A minibinder against bacterial ribulose-phosphate 3-epimerase

The starting design is a helical minibinder of 63 residues that sits against a patch of loops and short helices on a bacterial ribulose-phosphate 3-epimerase, an enzyme of the pentose phosphate pathway.

Target: MKEIKIVPSLMCCDFLNLNNEIKDLEKSGVDLFHIDIMDGNFVDNFAMSGTEIKSIKRITNIPLDVHLMVKEPLRYIKYFVDAGADIITVHIEACTHLNRTLQEIKNNNVKVGIALNPGTSHLLLEPIVDYLDIVLIMAVNPGFAGQDFIPSTVNKVKKTRDFLNSLGFNNVEIEVDGHIDIQTIPPLYDAGARIFVAGTAGLFYGDRNYEENVKKLRSCVY

Starting design: SYSKEEIDAFIDSFPEGAREYLRRMAKSEEQYSYIEQMYAINKASGGKKSLFDLMMELFKLMS

All structures and binding outcomes here are computed, with no affinity measurements behind them.

The binder's second and fourth helices make most of the contact. From helix 2, A18 and Y21 rest on the target's F46, while R24 and K27 reach the target's F15 and L16. From helix 4, L51 and M55 also meet F46, and F52, M56, F59 and K60 spread over a surface that includes the target's I37, Y76 and Y79. Each round makes one or more substitutions in the binder and compares the result with the reference, the best design so far.

Round 1 makes Q37E. All told, the variant is predicted to bind the target about as well as the starting design. Position 37 is on the binder's helix 3, where neither glutamine nor glutamate keeps up any contact with the target. The starting design remains the reference.

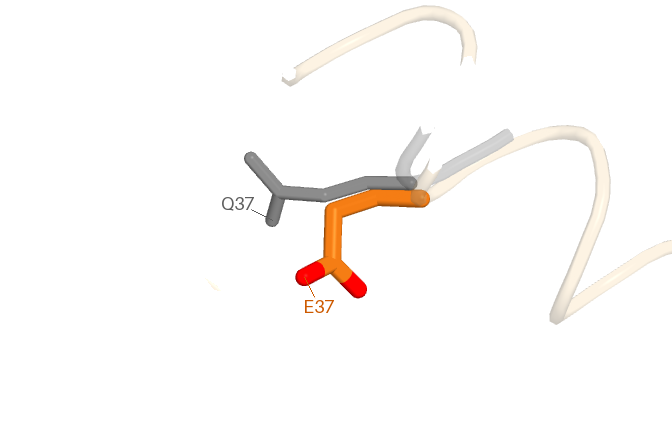
Q37E, with no target residue near enough to draw; in the close-ups the old side chain is gray, the new one orange and target residues blue. Each close-up shows one of several predicted models, with close polar atoms joined by dashes; the discussion ignores those that don't recur across predictions.

Round 2 tries L51F, and predicted binding falls sharply. The binder's leucine, on helix 4, lies against the target's F46, but with phenylalanine the complex can no longer be modelled reliably. Several binder side chains already crowd around F46, so there may be no room for another rigid ring.

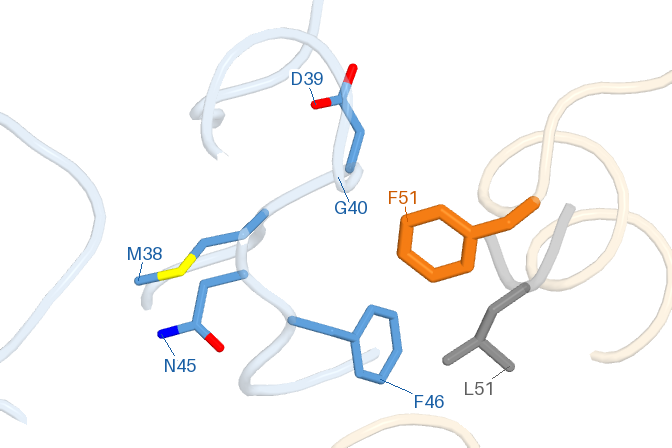
L51F beside the target's M38, D39, G40, N45 and F46.

Under M56L, in round 3, the interface is expected to be neither stronger nor weaker. Leucine lies on the target's Y76 and Y79 just as methionine does, suggesting that either nonpolar chain can cover these rings. The binder's Y21 also gains a hydrogen bond to the target's E52, with no net benefit, and the substitution is not kept.

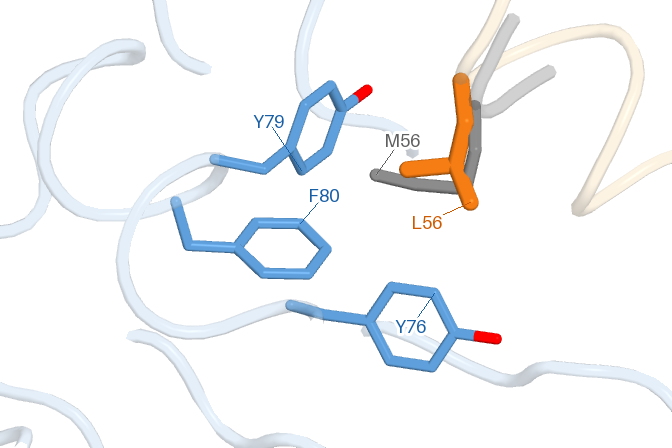
M56L with the target's Y76, Y79 and F80.

Round 4 brings L51V, a variant predicted to bind more weakly. Its placement on the target is uncertain, so there are no new contacts to read. Valine is shorter than leucine and less comfortable in a helix, and it may fall short of the target's F46. With a larger and a smaller replacement both losing, leucine looks well sized for this spot.

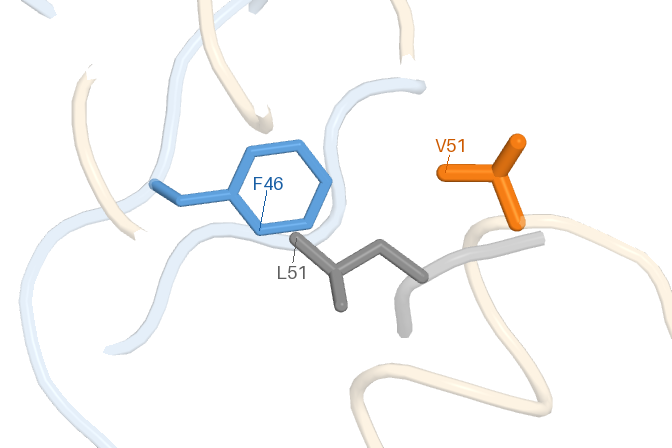
L51V laid onto the earlier design's pose, next to the target's F46.

After Y21F in round 5, predicted binding is greatly reduced. The binder's tyrosine touches the target's F46 and A47, whereas the phenylalanine variant finds no dependable position. Only a hydroxyl has gone. That group has no steady hydrogen bond in the reference, but it reaches the target's E52 in round 3, so its polar character may help seat helix 2.

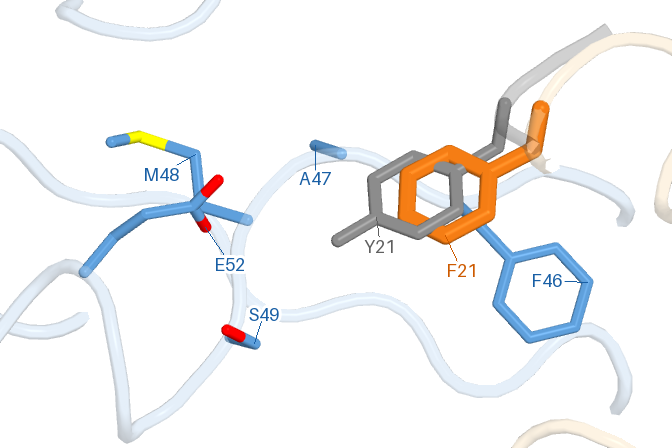
Y21F among the target's F46, A47, M48, S49 and E52.

Under G17R, in round 6, the modelled interface becomes stronger. The glycine on helix 2 only grazes the target's N45 and F46, while arginine extends along the target's D44, N45 and F144. The added surface probably outweighs a contact lost between the binder's M55 and F46. A positive charge near D44 could help too, though no salt bridge appears. The G17R design becomes the reference.

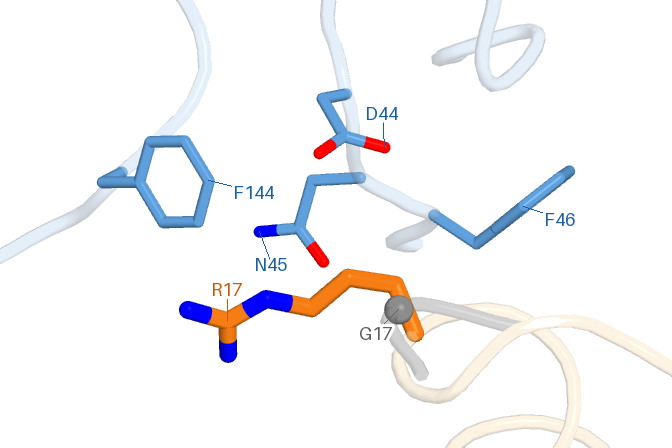
G17R with the target's D44, N45, F46 and F144.

Round 7 combines P15N+R17G+F52M, and all told the variant is predicted to bind more strongly. In the binder's loop before helix 2, proline has no lasting target contact, but asparagine hydrogen-bonds to the target's D44 and nestles against D44 and N45. Position 17 returns to glycine and gives up the arginine's reach. On helix 4, methionine keeps the phenylalanine's contacts with the target's I37, D39 and Y76, and exchanges V70 for F46 and F80, perhaps because a flexible chain follows the hollow more closely.

Elsewhere, the binder's Y21 gains hydrogen bonds to the target's S49 and E52. Both Y21 and the binder's R24 let go of the target's A47, and the binder's M56 leaves F80. No single substitution can take the credit, and the whole set passes into the new reference.

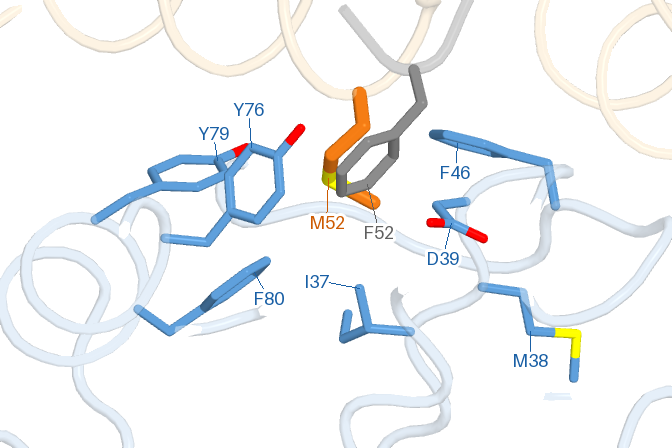
F52M surrounded by the target's I37, M38, D39, F46, Y76, Y79 and F80.

Round 8 tests M56Q, which leaves predicted binding essentially unchanged. Glutamine still covers the target's Y76 and Y79 and adds a hydrogen bond to the backbone of the target's R75. That bond may only repay the cost of taking a polar group out of water. Methionine stays.

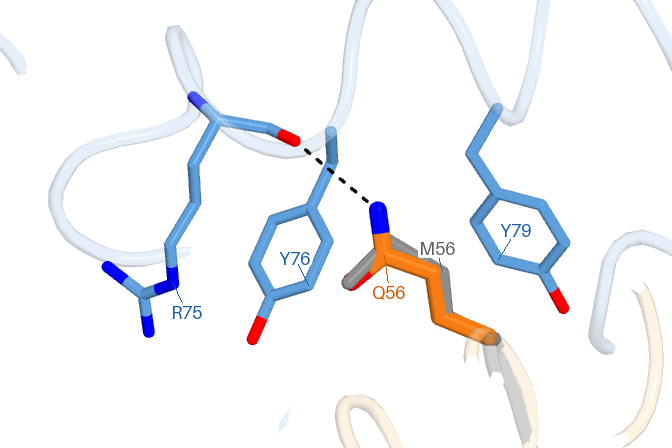
M56Q with the target's R75, Y76 and Y79.

Under R24A+D53Y+M56V, in round 9, the interface is expected to be much weaker. Alanine at 24 loses the arginine's hold on the target's F15 and L16. In the reference, the binder's D53 on helix 4 forms a salt bridge with the target's R75 and a hydrogen bond with Y76; tyrosine merely leans on R75. Valine at 56 still touches the target's Y76 and Y79. The hydrogen bond from the binder's N15 to the target's D44 also goes, and the binder's M55 and F59 slip off the target's S49 and G50. This round alone cannot divide the blame.

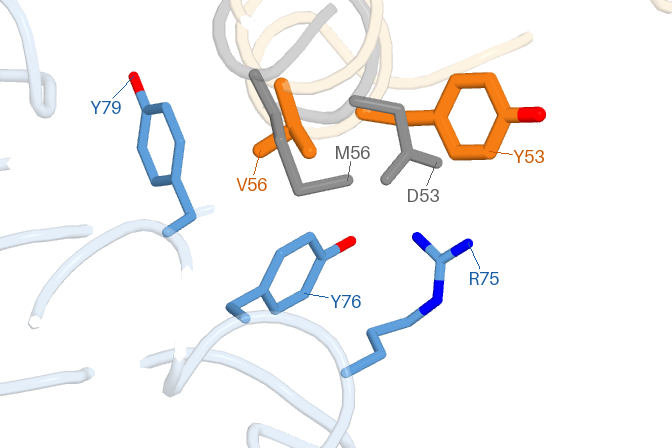
M56V and D53Y beside the target's R75, Y76 and Y79.

Round 10 makes Q37E again, on the current reference, and the variant is predicted to bind more strongly. Neither residue has a steady contact with the target, so the contacts explain neither the gain nor its absence in round 1. The binder's E37 is carried forward in the new reference.

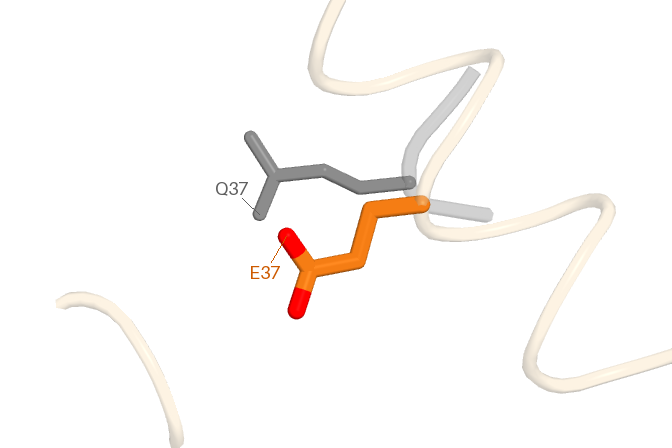
Q37E, with no target residue close enough to be shown.

After F59R in round 11, predicted binding drops steeply. The binder's phenylalanine, late in helix 4, fits among the target's G50, K54, Y79, D82 and A83. With arginine, no trustworthy arrangement of the complex emerges. Although D82 might seem an inviting partner, the site probably needs a compact nonpolar ring, and a positive charge would also sit close to K54.

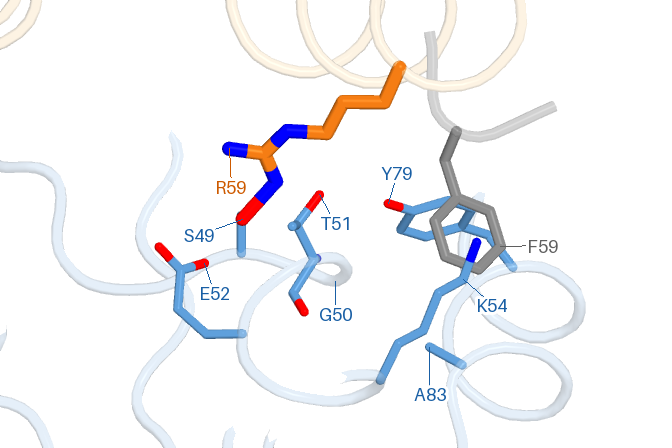
F59R among the target's S49, G50, T51, E52, K54, Y79 and A83.

Under G17I, in round 12, the modelled interface becomes far weaker, and the binder's position is left in doubt. Glycine sits just within reach of the target's N45 and F46. Size alone is an unlikely cause, since arginine helped here in an earlier design. Isoleucine branches right beside the backbone and may collide with the target's loop where a slender arginine can bend away.

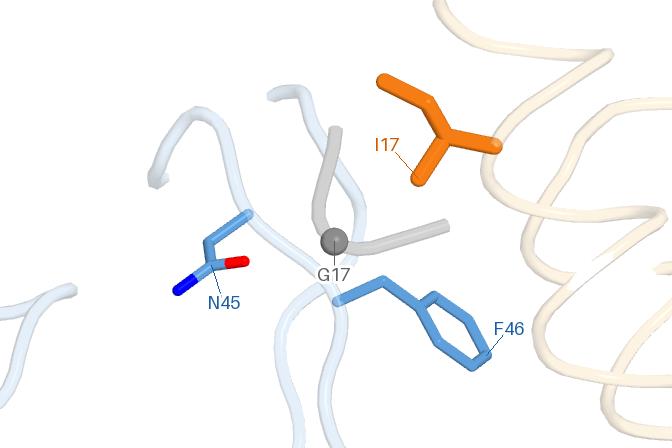
G17I laid onto the earlier design's pose, near the target's N45 and F46.

Round 13 brings N15K+N42S+F59W, and all told the variant is predicted to bind much more weakly. It cannot be placed on the target with any certainty. Lysine removes the asparagine that bonds to the target's D44, and tryptophan puts a larger ring into the site by the target's G50 and Y79. The binder's N42, on helix 3, has no regular target contact to lose. Positions 15 and 59 are the likelier causes, but the three effects cannot be separated.

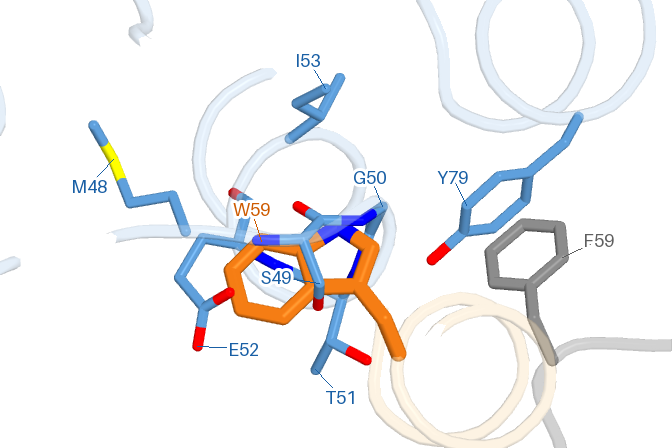
F59W laid onto the earlier design's pose, with the target's M48, S49, G50, T51, E52, I53 and Y79.

After D53N in round 14, predicted binding is greatly reduced, and the model gives no reliable docking. Asparagine has nearly the shape of aspartate and can still make hydrogen bonds, but it cannot form a salt bridge with the target's R75. The negative charge therefore seems central to this contact with R75 and Y76.

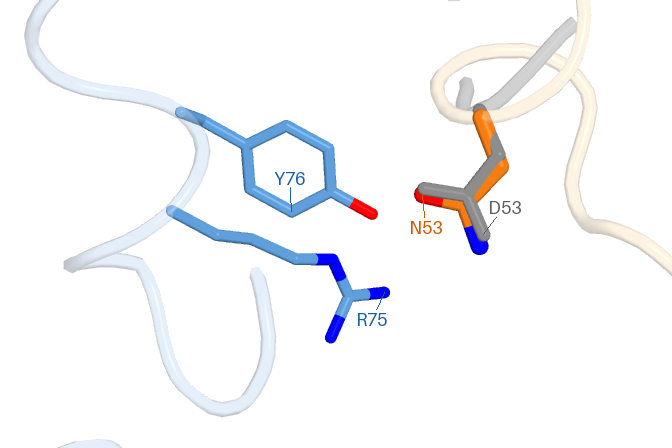
D53N laid onto the earlier design's pose, beside the target's R75 and Y76.

Under M56P, in round 15, the interface is expected to weaken severely. Methionine's contacts with the target's Y76 and Y79 give way to a complex too uncertain to interpret. As leucine and glutamine are both tolerated, the trouble probably lies in the backbone. Proline lacks the amide hydrogen that a helix needs and could kink helix 4 in the middle of its binding face.

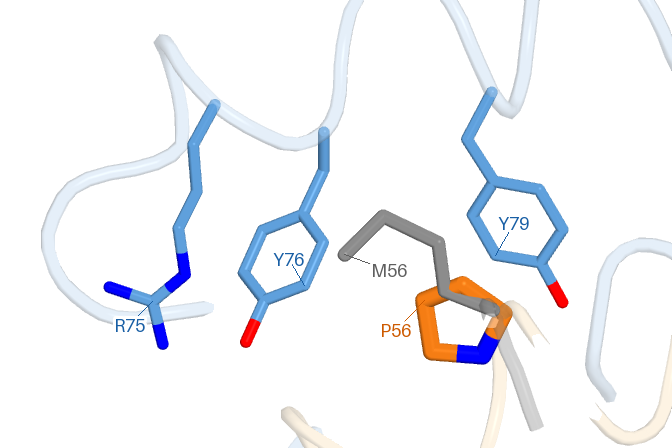
M56P laid onto the earlier design's pose, with the target's R75, Y76 and Y79.

Round 16 makes R24A alone, and the variant is predicted to bind far more weakly. Arginine's long chain lies against the target's F15 and L16, which alanine cannot reach. The loss spreads: the binder's N15 no longer nestles against the target's D44 and N45, and the binder's A18 leaves F46. R24 appears to steady all of helix 2, and its removal could account for much of the result in round 9.

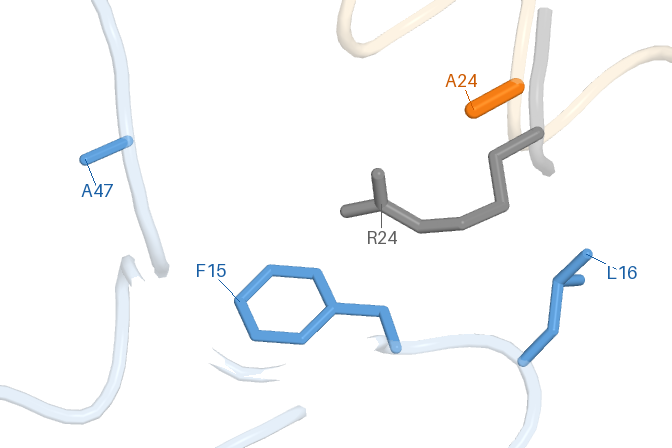
R24A with the target's F15, L16 and A47.

After D53A in round 17, predicted binding is reduced. Alanine only brushes the target's Y76, forfeiting both the hydrogen bond to it and the salt bridge to R75. This again points to the charge, though the contacts do not explain why alanine costs less than asparagine. The reference keeps its aspartate.

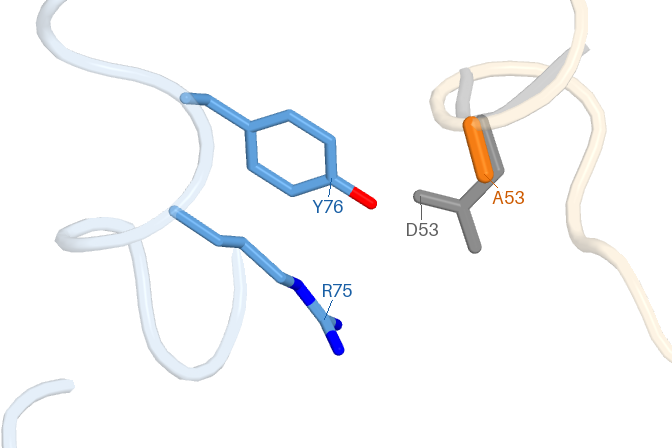
D53A beside the target's R75 and Y76.

The best design overall is the reference from round 10, which differs from the start by P15N+Q37E+F52M. It is predicted to bind far more strongly than the starting design, and its interface is modelled with confidence.

Final design: SYSKEEIDAFIDSFNEGAREYLRRMAKSEEQYSYIEEMYAINKASGGKKSLMDLMMELFKLMS

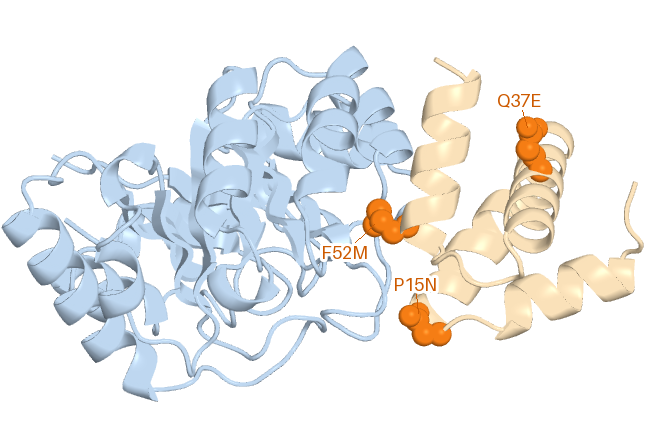
The final complex, with the target pale blue, the binder pale orange and the side chains that differ from the start as orange spheres.

For this target, the predictions favor a binder that encloses the target's F46 with well-fitted side chains: in the final design, A18, Y21, L51 and M52. Leucine at 51 does better than phenylalanine or valine, and tyrosine at 21 does much better than phenylalanine, probably because its hydroxyl can bond to the target's S49 and E52. Further along helix 4, they favor keeping phenylalanine at 59 by the target's G50, Y79 and A83. Position 56 is more forgiving, with methionine, leucine or glutamine all covering the target's Y76 and Y79.

Around that core, the predictions favor a long arginine at binder position 24 against the target's F15 and L16, a negatively charged aspartate at 53 for the target's R75 and Y76, and a contact with the target's D44 and N45, supplied by asparagine at 15 or, earlier, arginine at 17. The support for N15 and M52 comes from a combined change, and the benefit of E37 appears in only one background. The changes to avoid are trimming R24, neutralizing D53, and placing isoleucine at 17, arginine at 59 or proline within helix 4.